The target is a bacterial hemerythrin domain-containing protein.

Target sequence: MKRHPALVPLSREHHNGLVIAQRLILGRSTNPRSPWPSAAQGQAKRLLLFFQKELQPHFNFEEIELFPRLLEWSTAGAVPWQPLLETLRDDHRVMRRMIDELSIGRDEGMSIQLRSFGEQLRAHIHVEERELFERMQKECSDEQLAEVMQLVSVYADTTGSSCSLEDD

Starting antibody Fv, numbered sequentially along each chain: VH: QVQLVQSGAEVKKPGSSVKVSCKASGGSSKPGAASWVRQAPGQGLEWMGRIAAFLDLTNYAQKFQGRVTITADKSTSTAYMELSSLRSEDTAVYYCARNEDDDDHEFGPGILSVWGQGTAVTVSS VL: DIQMTQSPSSLSASVGDRVTITCRASQSVDDQVSWYQQKPGKAPKLLIYAMSKRLSGVPSRFSGSGSGTDFTLTITSLQPEDFATYYCQQTYILSSTFGQGTKVEIK

A model of the two together, with the target as the first chain:
Amino acid sequence: MKRHPALVPLSREHHNGLVIAQRLILGRSTNPRSPWPSAAQGQAKRLLLFFQKELQPHFNFEEIELFPRLLEWSTAGAVPWQPLLETLRDDHRVMRRMIDELSIGRDEGMSIQLRSFGEQLRAHIHVEERELFERMQKECSDEQLAEVMQLVSVYADTTGSSCSLEDD
Amino acid sequence: QVQLVQSGAEVKKPGSSVKVSCKASGGSSKPGAASWVRQAPGQGLEWMGRIAAFLDLTNYAQKFQGRVTITADKSTSTAYMELSSLRSEDTAVYYCARNEDDDDHEFGPGILSVWGQGTAVTVSS
Amino acid sequence: DIQMTQSPSSLSASVGDRVTITCRASQSVDDQVSWYQQKPGKAPKLLIYAMSKRLSGVPSRFSGSGSGTDFTLTITSLQPEDFATYYCQQTYILSSTFGQGTKVEIK
Repeated sequence: MKRHPALVPLSREHHNGLVIAQRLILGRSTNPRSPWPSAAQGQAKRLLLFFQKELQPHFNFEEIELFPRLLEWSTAGAVPWQPLLETLRDDHRVMRRMIDELSIGRDEGMSIQLRSFGEQLRAHIHVEERELFERMQKECSDEQLAEVMQLVSVYADTTGSSCSLEDD
Repeated sequence: QVQLVQSGAEVKKPGSSVKVSCKASGGSSKPGAASWVRQAPGQGLEWMGRIAAFLDLTNYAQKFQGRVTITADKSTSTAYMELSSLRSEDTAVYYCARNEDDDDHEFGPGILSVWGQGTAVTVSS
Repeated sequence: DIQMTQSPSSLSASVGDRVTITCRASQSVDDQVSWYQQKPGKAPKLLIYAMSKRLSGVPSRFSGSGSGTDFTLTITSLQPEDFATYYCQQTYILSSTFGQGTKVEIK
């Protein structure tokens, strides 16, 4: 199914997240044009930089701009948004705490922490693509998706362009 | 029981730089994350930035971006904060602070349970 | 940067009073708020972390509460040693911000 234009910029960020998640899970990149550090310390630094530049702004946009509007747009008799959105907020909170723990910089257990984050991030992105975005495309009106498109456009302008990561 | 000991007071001219040191002793063999916080006379606390020394990763408050450099020397368990292009408004006590290292991770990494004694920096002509 | 707006900036109180200090974050910081006490000429001292967890050795008259963006430090029976300045701090995700401080003075 083709992703609605309003959501394409967010799905591009999800693609970058999936590339990073796979590298964290494997401990390596399979793309020689886009190398990944071999040591856990270097991988942790790359993850923290990616989190600061891309994931945290993405999570903030969803929590501050997107999710509240979905709650306002709920219609009588429709499945409530709140349970899905609470799950997604909880995922963000868990991943933020994982980043905090990783940022301490303890050597012991770092490879396990990196893999766990990768698995959490991958699972989270799958829920957003397969449940959140699919449901938005099915249930939001054209007017509502146009408002989402405007919000995403402003968000993309304020965070600047992210480089697309090459596929592994 | 980690202790943080800072370098002594300094008097600086506007436009110069200051570099304050913070040595950790009596605790973990690794420096962990160290933060720098300043306080101008009669004013509140102002977070400047932090370093995760093991990762060589820094985060700075927007106000200080471009003027502050935080570094660490793992071999001496010493963190440094350098502030450049000093102005009279930079007159303050500069603190280093960190989370206490323990294996249970009871405190989050940004929580400042251990503080240095502070370093008075005076910027005057 | 996340702003922490602390109020009041000062208050006068008597021994035995109940004192309430508030902080408001410019965005949700989950429970990642800490509270510090500072006496003149001294470094700050941690009291409360993770919104409501008391550091070992801190008297039970100090408590923290809140949610997401609104946080409160309460002292339920003010003692002579509690006259000090109090700061909230957010520690949400790799950075930090302090509130402006609240000076608690003897009435």

Every complex here is a computer model, and every binding outcome is a prediction rather than a measurement.

## Mutant 1: CDR-H3 and CDR-L3

VH F107N with VL I93F is likely an improvement, and becomes the baseline. VL Ile93 packs against target Phe51 and Arg96; the larger phenylalanine keeps both and reaches Gln56 and Ile99, plausibly filling this helical patch better. VH 107 has no lasting contact either way. Elsewhere, VL Gln27 gains target Ile64, while VH Asp56 loses its backbone hydrogen bond to target Lys45. Neither mutation is isolated, so credit is uncertain.

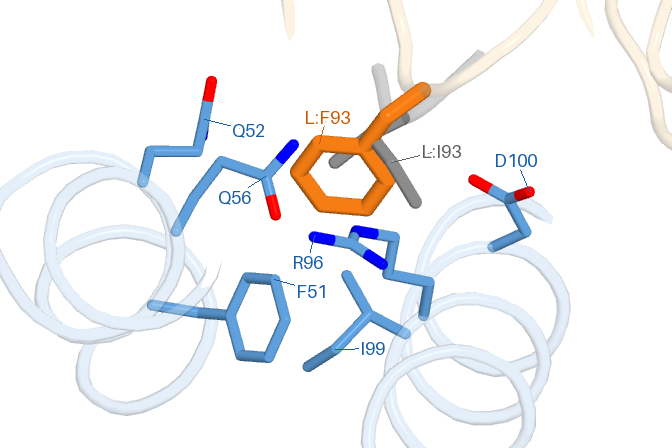
VL I93F (old side chain gray, new orange) among target residues in blue, including Phe51, Gln56, Arg96 and Ile99. Only one of the repeated predictions is pictured each time, with dashes for its possible hydrogen bonds; some don't hold up in repeat predictions, and the text doesn't count them.

## Mutant 2: VH 32 and 109, VL 30 and 94

Introduce VH G32K and P109G with VL D30G and L94F, and predicted binding declines steeply. No reliable pose emerges. The glycines remove the side chains behind VH Pro109's packing on target Asp100 and Ile104 and VL Asp30's salt bridge to target Arg93. The other mutations add bulk beside target Ile104 and Gln52. Any could be responsible.

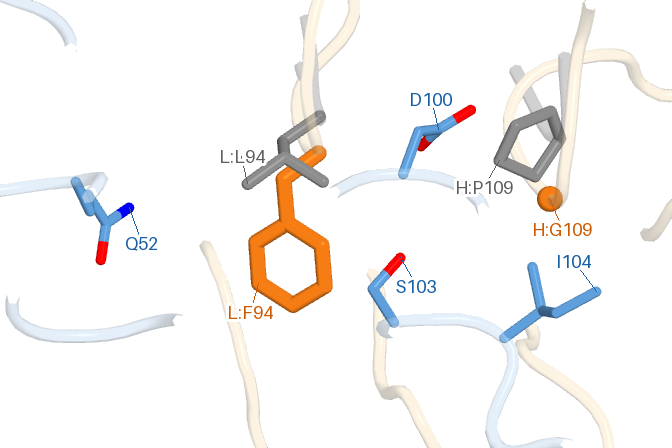
VL L94F and VH P109G near target Gln52, Asp100 and Ile104.

## Mutant 3: VH 54 and 55, VL 28 and 94

VH F54Q and L55Q with VL S28Y and L94Q is flagged as far down in predicted affinity. Placement on the target becomes uncertain. In the baseline, VH Phe54 covers target Gly105, Asp107 and Met110, VH Leu55 meets Gln41 and Lys45, and VL Leu94 meets Gln52. Making all three polar probably costs hydrophobic burial. VL Ser28 only grazes target Arg89.

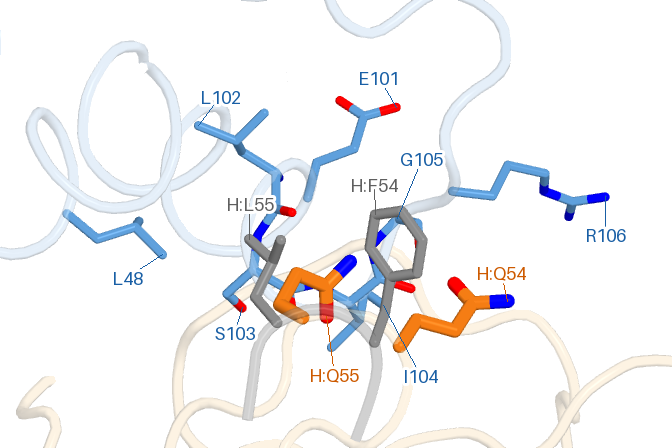
VH L55Q and F54Q laid onto the baseline pose, near target Leu48 and residues Glu101 to Arg106.

## Mutant 4: VL 92

Note on VL Y92N: predicted binding goes down sharply. VL Tyr92 hydrogen-bonds to target Glu63 and Arg96 and packs against that arginine. Asparagine merely brushes target Gln56 and Arg96, apparently too short to replace the ring and hydroxyl. A salt bridge gained between VL Asp31 and target Arg97 does not compensate.

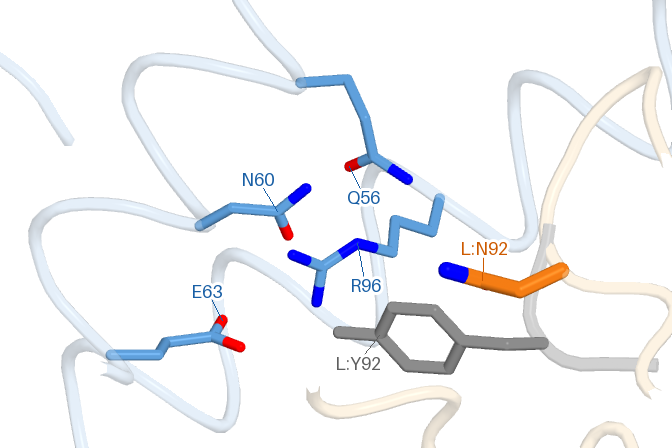
VL Y92N with target Gln56, Asn60, Glu63 and Arg96.

## Mutant 5: CDR-H2 and CDR-L3

The modelled interface for VH F54Y, L55M and N59Q with VL F93L is likely far worse than the baseline's. These conservative-looking swaps leave no dependable pose. They alter the VH 54–55 packing pair, lengthen the side chain that hydrogen-bonds to target Gln52, and remove the VL ring beside target Phe51. Their effects cannot be separated.

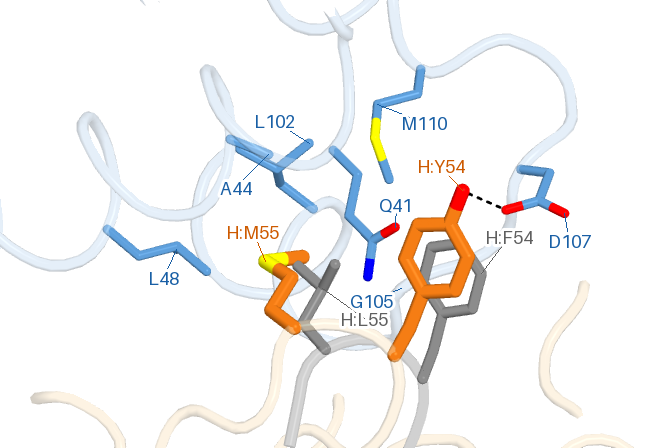
VH L55M and F54Y near target Gln41, Ala44, Gly105 and Met110.

## Mutant 6: VH 30 and 103

VH K30E with D103E is probably neutral for binding, so the baseline stands. VH Glu30 still packs against target Arg106, without lysine's like-charge repulsion. However, VH Glu103 loses the salt bridge that aspartate makes to the same arginine. The effects may cancel, or both may be minor.

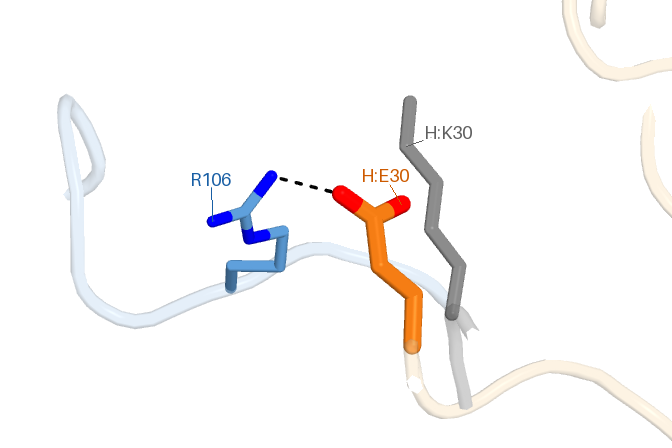
VH K30E beside target Arg106.

## Mutant 7: VL 93

VL F93R is likely a major setback. The model no longer settles on a pose. Replacing the ring that lies against target Phe51, Gln56, Arg96 and Ile99 presumably puts a positive charge into a partly hydrophobic patch that already holds an arginine.

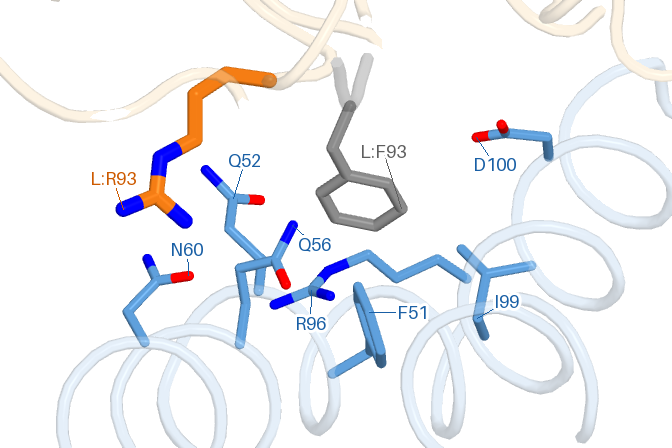
VL F93R among target Phe51, Gln56, Arg96 and Ile99.

## Mutant 8: VL 27

Introduce VL Q27L and the result is a large decline in predicted binding, with no trustworthy pose. VL Gln27 packs against target Ile64, a neighbor that should suit leucine, so the contacts do not explain this outcome.

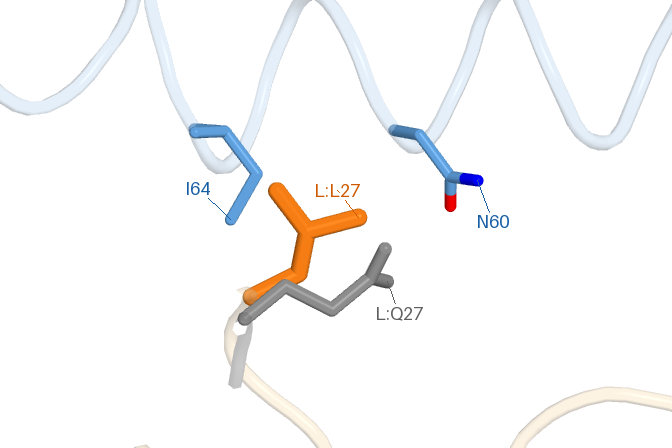
VL Q27L near target Asn60 and Ile64.

## Mutant 9: VH 105 and VL 93

For VH H105K with VL F93Y, the predicted affinity flag is far down. The binder's position is unresolved. VH His105 hydrogen-bonds to and packs against target Glu101; lysine offers a complementary charge but different geometry. Tyrosine adds a hydroxyl that the patch around target Phe51 and Ile99 may not accommodate. Either could account for the loss.

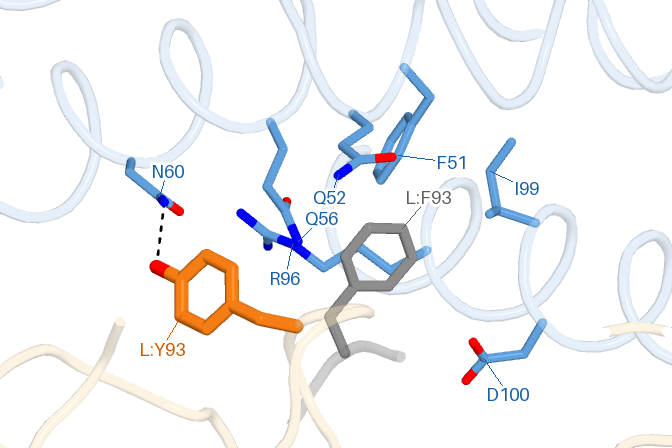
VL F93Y among target Phe51, Gln56, Arg96 and Ile99.

## Mutant 10: VH 52, 57 and 106, VL 30

Note on VH A52T, L57F and E106K with VL D30E: predicted binding goes up, and all four enter the baseline. VH Ala52 only skims target Ser103, whereas threonine's hydroxyl allows a hydrogen bond to its backbone. VH Phe57 extends leucine's packing from target Leu48 to Leu49, and VH Leu55 trades target Lys45 for Ala44, Gly105 and Met110.

Meanwhile, VH Arg50 loses its hydrogen bond to target Ser103, VL Glu30 packs against target Arg93 without the former salt bridge, and VH 106 stays uninvolved. Better CDR-H2 fit is a plausible explanation, though no mutation is isolated.

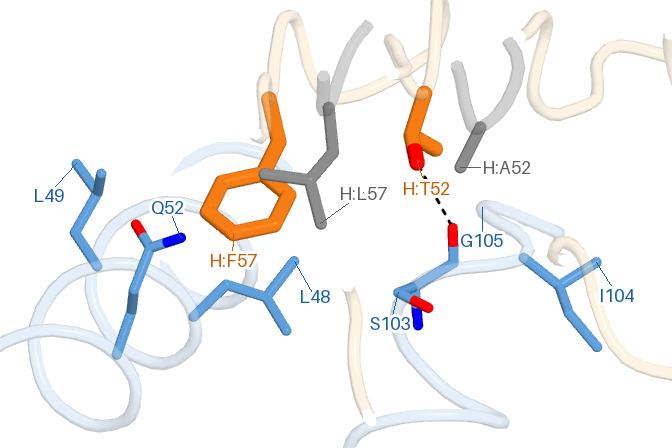
VH L57F and A52T with target Leu48, Leu49 and Ser103.

## Mutant 11: VL 30

The modelled interface for VL E30F is likely worse than the baseline's. Both side chains pack against target Arg93, so contacts alone do not distinguish them. An acid may be preferred near this arginine even without a salt bridge.

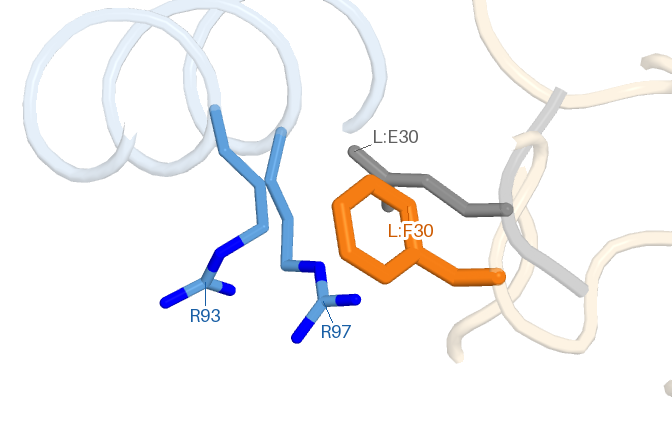
VL E30F beside target Arg93 and Arg97.

## Mutant 12: CDR-H2 and CDR-L3

VH F54L, L55S and F57W with VL F93S is probably a much worse binder. No convincing pose remains. The small, polar serines replace VH Leu55, which meets target Gln41, Ala44, Gly105 and Met110, and VL Phe93 beside target Phe51. Tryptophan could crowd target Leu48 and Leu49, and VH 54 loses its ring. No single cause can be assigned.

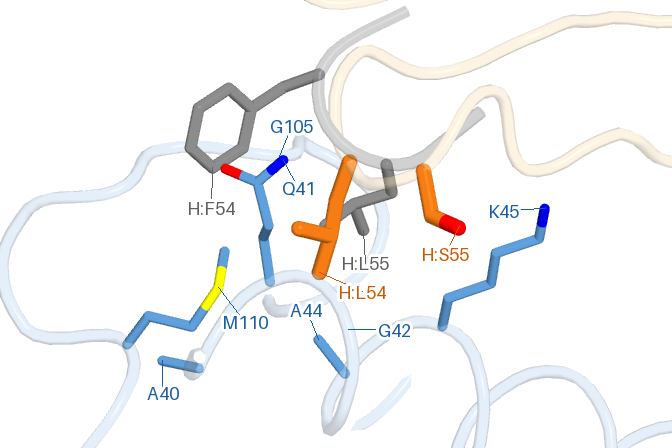
VH F54L and L55S laid onto the baseline pose, near target Gln41, Ala44, Gly105 and Met110.

## Mutant 13: CDR-H2 and CDR-L3

VH F54Y, L55M and F57I with VL Y92T is likely a severe setback, with no well-defined pose. VL Tyr92 contributes packing and a hydrogen bond to target Arg96, plus a backbone hydrogen bond to Arg97. Threonine probably falls short, as asparagine does. But the VH 54–55 pair from mutant 5 also recurs, and the ring over target Leu48 and Leu49 is gone.

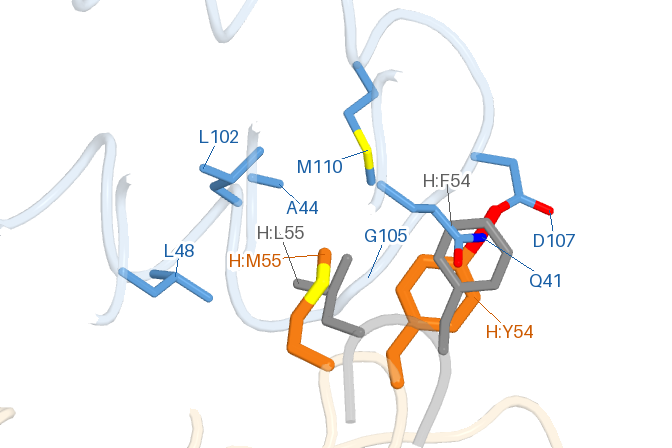
VH L55M and F54Y near target Gln41, Leu48, Gly105 and Met110.

## Mutant 14: VH 54

Introduce VH F54L and predicted binding improves, giving a new baseline. Leucine keeps phenylalanine's packing on target Gln41, Gly105 and Asp107 but drops Met110, and VH Leu55 loses target Gly105. Fewer contacts do not explain a gain; perhaps the smaller hydrophobe sits more comfortably against this loop. The result suggests that mutant 12 suffers from its other mutations.

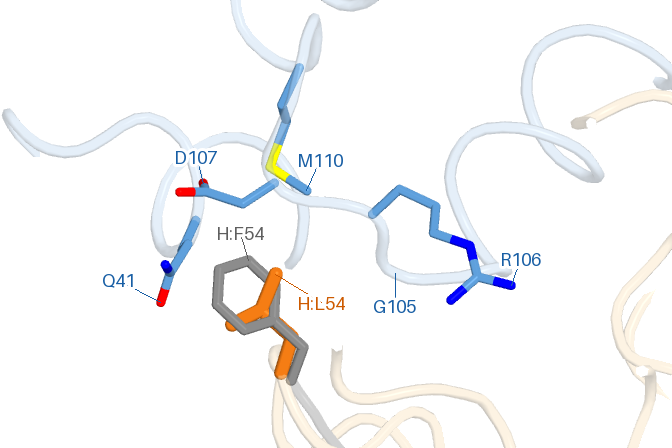
VH F54L with target Gln41, Gly105, Asp107 and Met110.

## Mutant 15: VH 30 and 52

VH K30Y with T52H is flagged as down in predicted affinity. VH His52 still packs against target Ser103 but loses threonine's hydrogen bond to its backbone. The pose shifts: VH Leu54 leaves target Gln41 and Asp107, and VH Leu55 trades target Met110 for Ser103 and Gly105. Histidine's bulk is the likelier cause, since VH 30 only goes from grazing target Glu108 to no lasting contact.

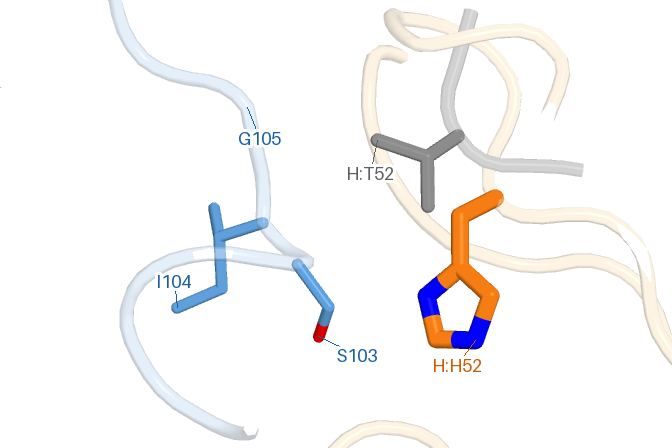
VH T52H beside target Ser103, Ile104 and Gly105.

## Mutant 16: VH 31 and 102

Note on VH P31Q with D102Q: predicted binding stays put, and so does the baseline. VH Gln31 packs against target Arg106, which proline only brushes, and VH Gly32 gains a backbone-to-backbone hydrogen bond with target Ile104. VH 102 loses its marginal contact with target Arg106. These changes appear to add little overall.

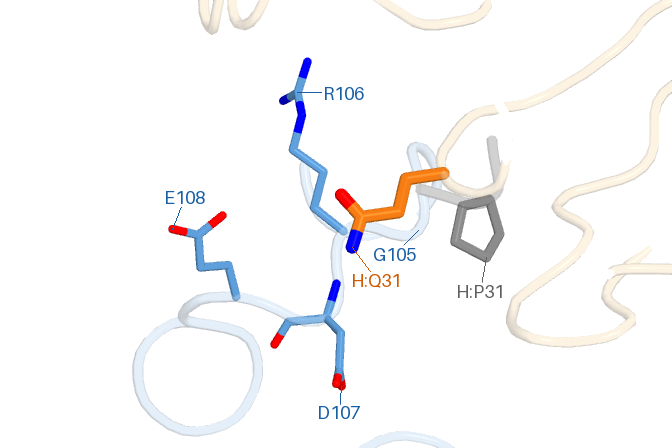
VH P31Q beside target Gly105, Arg106, Asp107 and Glu108.

## Final design

The best design is mutant 14, carrying VH A52T, F54L, L57F, E106K and F107N with VL D30E and I93F. Its interface is confidently modelled, and it is predicted to bind far better than the starting antibody.

Final sequence: VH: QVQLVQSGAEVKKPGSSVKVSCKASGGSSKPGAASWVRQAPGQGLEWMGRITALLDFTNYAQKFQGRVTITADKSTSTAYMELSSLRSEDTAVYYCARNEDDDDHKNGPGILSVWGQGTAVTVSS VL: DIQMTQSPSSLSASVGDRVTITCRASQSVEDQVSWYQQKPGKAPKLLIYAMSKRLSGVPSRFSGSGSGTDFTLTITSLQPEDFATYYCQQTYFLSSTFGQGTKVEIK

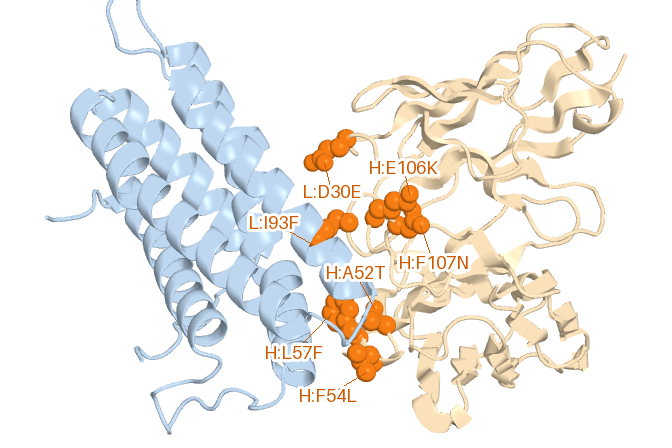
The final complex, with the target pale blue, the binder pale orange and side chains that differ from the start as orange spheres.

## What the target wants

In CDR-L3, the predictions favor two aromatics: VL Tyr92 to pack against and hydrogen-bond with target Arg96, and VL Phe93 to cover target Phe51, Gln56, Arg96 and Ile99. Nearby, they favor keeping VL Gln27 and an acid at VL 30 beside target Arg93.

In CDR-H2, they favor a small hydrogen-bonding residue, VH Thr52, at the backbone of target Ser103, followed by hydrophobes. VH Leu54 fits against target Gln41, Gly105 and Asp107, VH Leu55 against Gln41, Ala44 and Met110, and VH Phe57 against Leu48 and Leu49. Salt bridges from VH Asp56 to target Lys45 and VH Asp101 to target Arg106 support this packing, although neither position is tested.

The predictions argue against shortening VL Tyr92, placing a positive charge at VL 93, or substituting leucine at VL 27 or phenylalanine at VL 30. Bulk at VH 52 and polar residues at VH 54 and 55 also look unfavorable, though that evidence comes only from combined mutations.